# Reading the Surface of KdpE with a Minibinder

An aspartate that accepts a phosphoryl group marks this site on KdpE, the KDP operon transcriptional regulatory protein of Escherichia coli. Our binder has 78 residues and faces the site with two helices. Every structure and outcome here, however plausible, is computed rather than measured.

The target: MTNVLIVEDEQAIRRFLRTALEGDGMRVFEAETLQRGLLEAATRKPDLIILDLGLPDGDGIEFIRDLRQWSAVPVIVLSARSEESDKIAALDAGADDYLSKPFGIGELQARLRVALRRHSATTAPDPLVKFSDVTVDLAARVIHRGEEEVHLTPIEFRLLAVLLNNAGKVLTQRQLLNQVWGPNAVEHSHYLRIYMGHLRQKLEQDPARPRHFITETGIGYRFML

The starting binder: SLEEYFRRKIRIIIGYIGDLPRMIRQLADLIRELRRAGGGEAEELLERILHKIRKIIIMAKLIINSIREVIREYERAQ

Structure prediction before any mutation:
Amino acid sequence: MTNVLIVEDEQAIRRFLRTALEGDGMRVFEAETLQRGLLEAATRKPDLIILDLGLPDGDGIEFIRDLRQWSAVPVIVLSARSEESDKIAALDAGADDYLSKPFGIGELQARLRVALRRHSATTAPDPLVKFSDVTVDLAARVIHRGEEEVHLTPIEFRLLAVLLNNAGKVLTQRQLLNQVWGPNAVEHSHYLRIYMGHLRQKLEQDPARPRHFITETGIGYRFML
Amino acid sequence: SLEEYFRRKIRIIIGYIGDLPRMIRQLADLIRELRRAGGGEAEELLERILHKIRKIIIMAKLIINSIREVIREYERAQ
Repeated sequence: MTNVLIVEDEQAIRRFLRTALEGDGMRVFEAETLQRGLLEAATRKPDLIILDLGLPDGDGIEFIRDLRQWSAVPVIVLSARSEESDKIAALDAGADDYLSKPFGIGELQARLRVALRRHSATTAPDPLVKFSDVTVDLAARVIHRGEEEVHLTPIEFRLLAVLLNNAGKVLTQRQLLNQVWGPNAVEHSHYLRIYMGHLRQKLEQDPARPRHFITETGIGYRFML
Repeated sequence: SLEEYFRRKIRIIIGYIGDLPRMIRQLADLIRELRRAGGGEAEELLERILHKIRKIIIMAKLIINSIREVIREYERAQ
């Protein structure tokens, strides 16, 4: 039984979410404030938290920072605010995904499944990753597309490895730049787009319509299997 | 049965729609409080009104998405 905590002050929206989640066989706990949400997270130990950033009793991003001091529980943020800076800040604070309001129930369920799968993964990661006709051996640093070996530069491979190790999770431009180029990555921000283009050219079936290396406009990138 | 499935879906959506009048009454109550308020109280009430308006808009959009999903499901089942 998957336990989900909803942190949302509006009763109608909590009811909407509860109906959808219980329809999937989940057990739902609710909190109307950020303060109650932290308490319920600690006491109920949910498998996933759905968090509305726009709660009136405090800063939802600080909730995520506080939670991350003691818990790795998946957090999906619901944002009514369209500003990309709020989404980036939530992801940088440790949220696993975001979902803009309004959203479809199917979209919510799909993002829940991805976040739950990543959290329940074993500690022994599979060094072989396969998508479409591509096979990546992260340990040997060898990539094949069908039968043919694909050459990546060291930066291209490092970028690929970061994306594959976080499959399904949106990574902000700042997160990607820091992990690939290090803490002084500002001068490389233009290059992130170029290197994503290189990965698409080499590894996507149709680089113009990528299926795996997805741009999250204004935020960063996501790798999908 | 297929008919029973869609009847249940419609009943759920009616429940969501039924939440809107309550939210609108809550907004109206805030507006009445604002008319009597001054200074810092008025500023706080304006923020609460904005927040409630945003929640009403979000709920309405969620309801619209739900209705469209049911219509699509019904059309596919024909």

That aspartate, Asp52, forms an acidic cluster with the target's Glu8, Asp9 and Glu10. Nearby lie a target helix bearing Ala12, Ile13, Arg15, Phe16 and Thr19, and a loop from Pro102 to Gly104. Each step mutates the baseline, meaning the best binder so far.

## The target's helix and neighboring loop

What is your verdict on Tyr16→Trp + Met23→Asn + His51→Arg + Glu69→Asn: a help, a hindrance or neither? A large hindrance to predicted binding, so the starting design stays.

Beforehand, binder Tyr16 rests on target Phe16 and Thr19, binder Met23 covers target Glu10 and Ala12, and binder His51 hydrogen-bonds to target Asp9. The variant cannot be placed reliably, so its contacts cannot tell us why it fails.

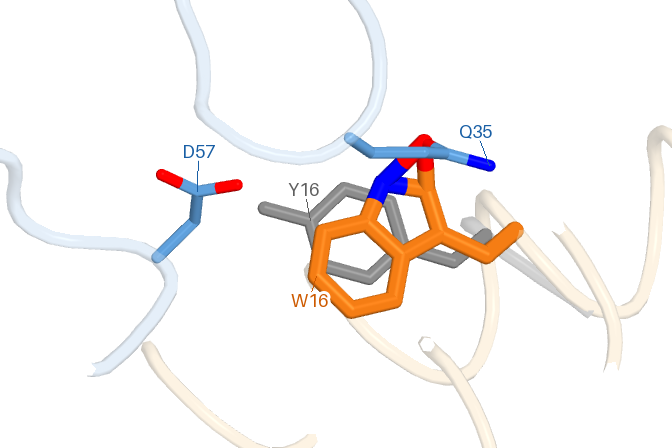
Tyr16→Trp near target Gln35 and Asp57, with the old binder laid onto the new pose, the old side chain gray, the new one orange and target residues blue. Throughout, dashed lines are the polar contacts of just the one model drawn; the text goes by what most predictions agree on, which may be fewer bonds.

Is Ile12→Phe + Tyr16→Phe + Met59→Phe predicted to strengthen or weaken binding? To strengthen it, and all three mutations enter the baseline.

On the binder's first helix, Phe12 still meets target Thr19, while position 16 adds packing against target Arg15. On its second, Phe59 lies on target Ala12 and Ile13, and binder Ser66 and Glu69 gain hydrogen bonds to the target backbone. Flat, nonpolar rings may suit this helical face, but we cannot credit any single one.

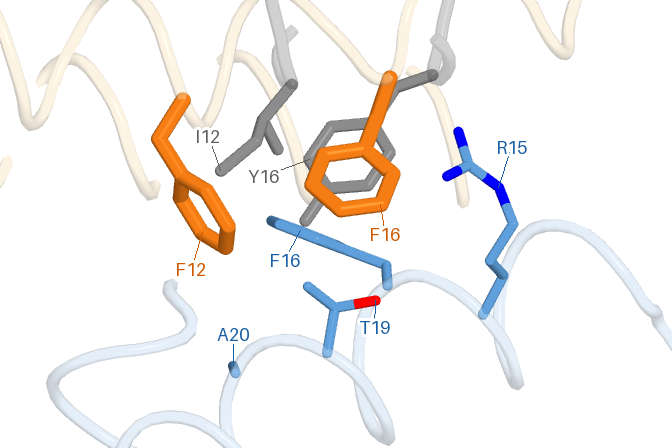
Tyr16→Phe + Ile12→Phe beside target Arg15, Phe16 and Thr19.

True or false: Ile58→Thr + Phe59→His + Lys61→Glu lowers predicted affinity? True, so the baseline stands.

Binder position 58 loses target Ala80 and position 59 loses target Ile13, while position 61 stays against target Pro102. The smaller, more polar side chains at 58 and 59 probably cover this nonpolar patch less well.

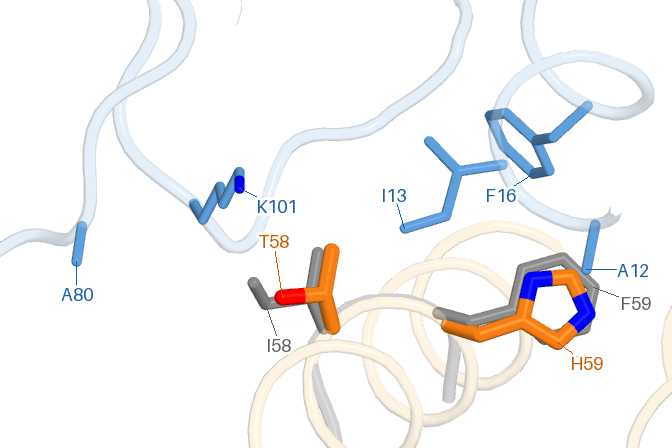
Ile58→Thr + Phe59→His among target Ala12, Ile13, Ala80 and Lys101.

Would you call Lys61→Gln + Ser66→Tyr + Arg76→Ala a help, a hindrance or neither? A slight help, by prediction, and we carry all three forward.

Binder Ser66 hydrogen-bonds to the backbone of target Ile105; the tyrosine instead packs against both Ile105 and target Phe16. Spanning those hydrophobic residues could explain the gain, though it is not tested alone. Binder Gln61 keeps target Pro102, and position 76 has no lasting partner either way.

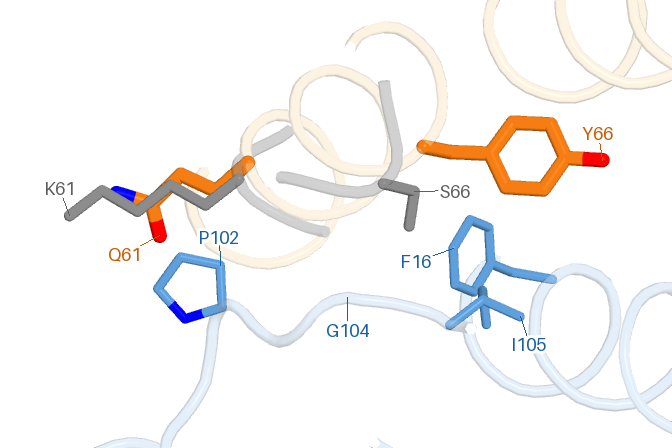
Ser66→Tyr + Lys61→Gln with target Phe16, Pro102 and Ile105.

Should we expect Phe12→Asn + Phe16→Asn + Asp19→Tyr + Glu69→Arg to strengthen or weaken binding? The prediction is weaker binding, and we keep the baseline.

Binder Asn12 only grazes target Thr19, and Asn16 exchanges broad packing for a hydrogen bond to target Arg15. Binder Tyr19 leans on that arginine but cannot replace the aspartate's salt bridge. Binder Arg69 leaves the target backbone for Gln109. Lost packing and lost charge pairing may both contribute.

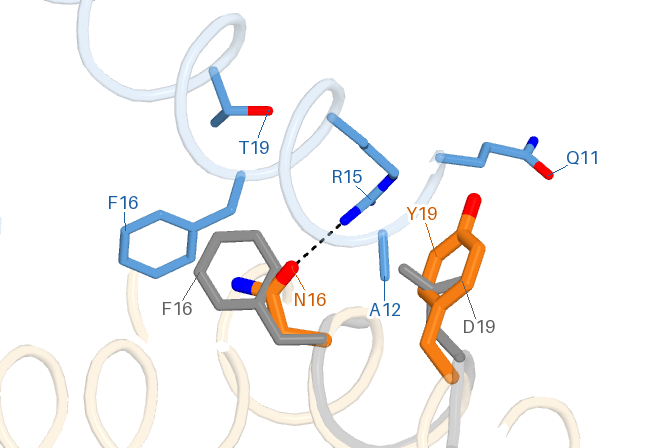
Asp19→Tyr + Phe16→Asn facing target Gln11, Ala12, Arg15 and Phe16.

## In and around the acidic cluster

True or false: with Glu33→Arg + Leu34→Tyr + Glu47→Ala + Ile58→Glu, modelled binding falls below the baseline? False; it improves slightly, and this variant becomes the baseline.

Of these binder positions, only 58 touches the target steadily. Isoleucine packs against target Ala80 and Lys101; glutamate packs against target Ile13 and Lys101 and forms a salt bridge with the lysine. It also approaches the like charges of target Glu8 and Asp52, which may limit the benefit.

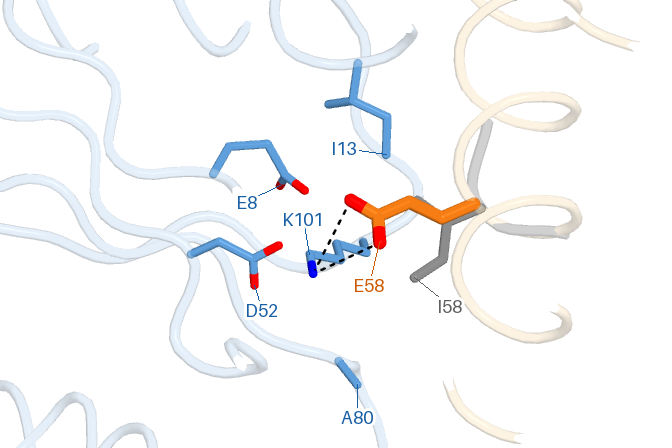
Ile58→Glu amid target Glu8, Ile13, Asp52, Ala80 and Lys101.

How do you judge Asp19→Trp + His51→Ser + Phe59→Trp: help, hindrance or neither? A severe predicted hindrance, and nothing is kept.

In the baseline, binder Asp19 pairs with target Arg15, binder His51 meets target Asp9 and Pro56, and binder Phe59 covers target Ala12 and Ile13. Two tryptophans might crowd the interface, but without a trustworthy pose that remains a guess.

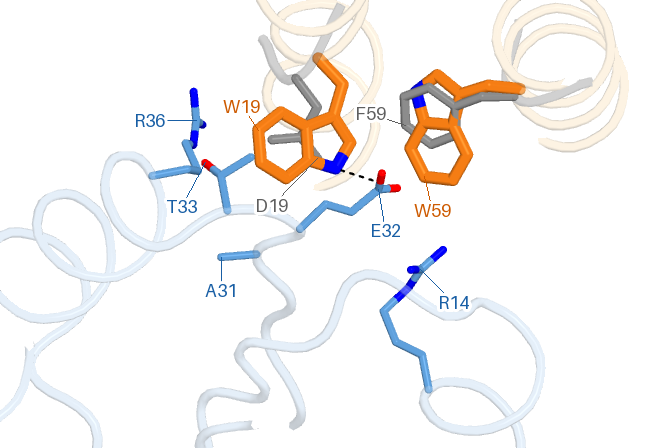
Asp19→Trp + Phe59→Trp near target Arg14, Glu32 and Arg36, with the old binder overlaid on the new pose.

Does Phe12→Ser + Lys55→His + Phe59→Asp + Gln61→Ile strengthen or weaken computed binding? It weakens it greatly, so the baseline holds.

Binder Lys55 forms salt bridges with target Glu8, Asp9 and Asp52; histidine, shorter and mostly neutral, forms none. Binder Ser12 and Asp59 hardly reach the target helix, while Ile61 retains target Pro102. Removing a positive charge from the acidic cluster looks costly, but we cannot separate that from losing the rings.

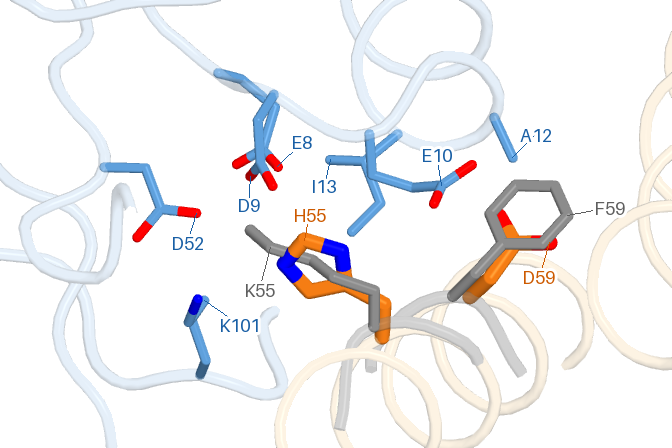
Lys55→His + Phe59→Asp with target Glu8, Asp9, Ala12, Ile13 and Asp52.

## Along the target's Arg15 and Thr19

True or false: Asp19→Tyr + Met23→Phe + Glu69→Tyr is predicted to bind less well than the baseline? True, and we set it aside.

Binder Phe23 covers target Glu10 and Ala12, as methionine does. But target Arg15 loses both its salt bridge to binder Asp19 and its hydrogen bond to the backbone of binder Gly15. Binder position 69 also releases the backbone of target Ile105 and Gly106. These polar losses are the likely cost.

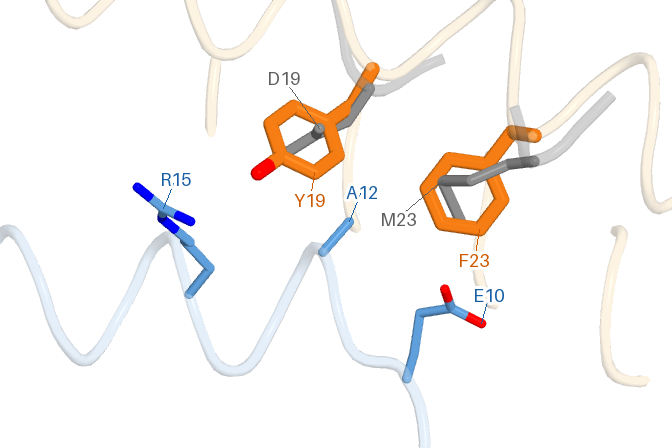
Met23→Phe + Asp19→Tyr beside target Glu10, Ala12 and Arg15.

Is Phe12→Glu + Phe16→His + Arg22→Glu a help, a hindrance or neither? Neither, really; predicted binding is about the same, and the baseline remains.

Binder Glu12 still rests on target Thr19. Binder His16 gives up that threonine but keeps target Phe16 and hydrogen-bonds to target Arg15. Binder position 22 loses only glancing contacts. This edge seems to tolerate polarity when some packing survives.

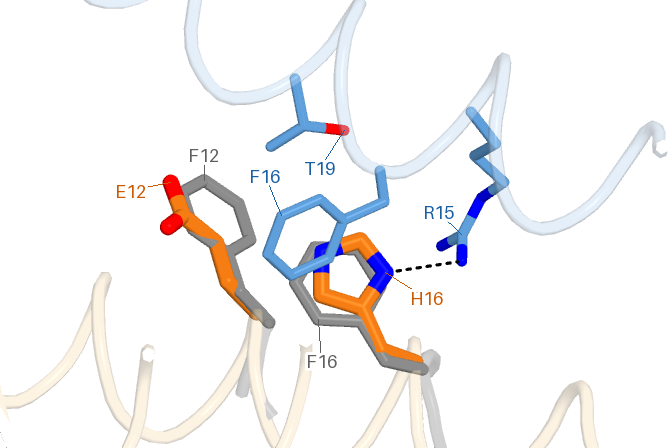
Phe16→His + Phe12→Glu against target Arg15, Phe16 and Thr19.

## The rim of the site

Is Phe12→Leu + His51→Lys + Asn65→Val expected to strengthen or weaken binding? Neither; the prediction hardly moves, so we keep the baseline.

Binder Lys51 turns a hydrogen bond with target Asp9 into a salt bridge and trades target Pro56 for the backbone of Gly54. Binder Val65 exchanges a hydrogen bond to the backbone of target Phe103 for packing against Pro102, and binder Leu12 retains target Thr19. The trades appear roughly even.

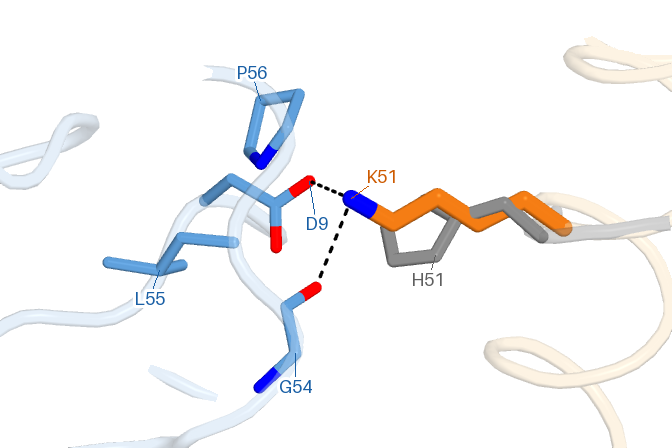
His51→Lys beside target Asp9, Gly54 and Pro56.

True or false: Ile14→Glu + Arg35→Glu + Asn65→Val reduces modelled affinity? False; it stays about level, and the baseline is unchanged.

Binder positions 14 and 35 have no stable target partners before or after. Binder position 65 again shifts from target Phe103 to Pro102, which suggests that the asparagine's hydrogen bond is dispensable.

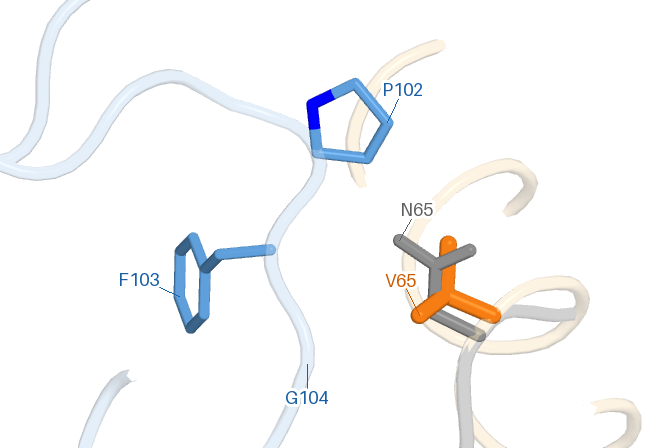
Asn65→Val at target Pro102, Phe103 and Gly104.

What do you make of His51→Arg + Glu58→Thr + Phe59→Leu + Gln61→Glu: help, hindrance or neither? A hindrance to predicted binding, so none is adopted.

Binder Arg51 gains a salt bridge with target Asp9, but binder Thr58 loses the one with target Lys101. Binder Leu59 falls short of target Ile13, which binder Leu62 also leaves, while binder Glu61 stays on target Pro102. The losses plausibly outweigh the new pairing.

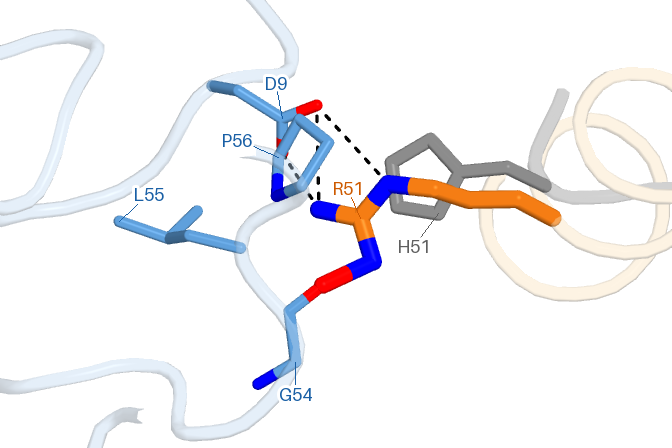
His51→Arg with target Asp9, Gly54, Leu55 and Pro56.

Does Phe12→Ile + Phe16→His + Arg22→Glu + Leu50→Glu strengthen or weaken predicted binding? Neither, to speak of, and the baseline stays.

Binder Ile12 holds target Thr19, and binder His16 keeps target Phe16 while losing the threonine. Neither new glutamate engages the target steadily. Once more, histidine's ring seems an adequate substitute here.

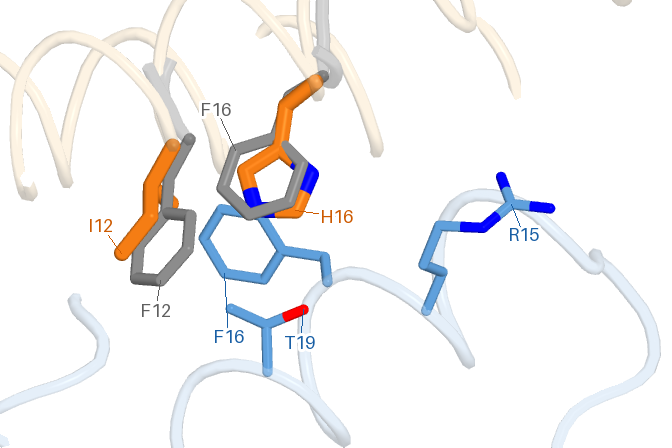
Phe16→His + Phe12→Ile alongside target Arg15, Phe16 and Thr19.

## The whole interface

The best design, predicted to bind far better than the start, combines the mutations of the second, fourth and sixth steps: SLEEYFRRKIRFIIGFIGDLPRMIRQLADLIRRYRRAGGGEAEELLARILHKIRKIIEFAQLIINYIREVIREYEAAQ

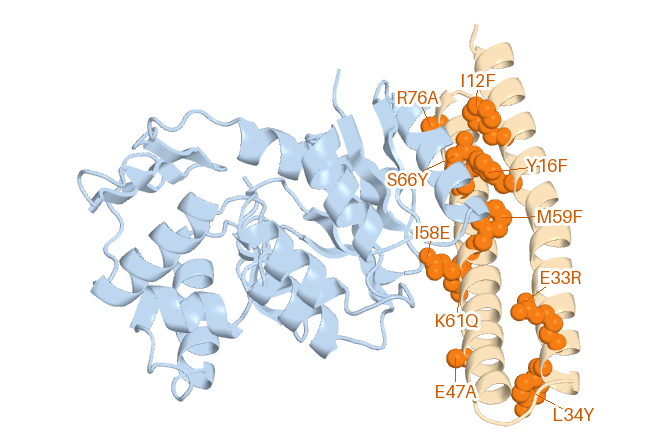
The final complex, with the target pale blue, the binder pale orange and side chains that differ from the start as orange spheres.

So what does KdpE want? Because mutations come in groups, each preference is an inference. The predictions favor complementary charges: binder Lys55 in the acidic cluster, binder Asp19 opposite target Arg15 and, more tentatively, binder Glu58 opposite target Lys101.

They also favor nonpolar cover, with binder Phe59 over target Ala12 and Ile13, and binder Tyr66 across target Phe16 and Ile105. Binder position 16 does well with phenylalanine or histidine, position 51 with histidine or lysine, and position 69 with a glutamate that reaches the target backbone. Binder positions 12 and 65 are more forgiving.

What should you avoid? Every variant that replaces binder Asp19, Lys55, Phe59 or Glu69 is predicted to bind less well, so be wary of trading a charge pair for bulk or uncovering the target's Ile13.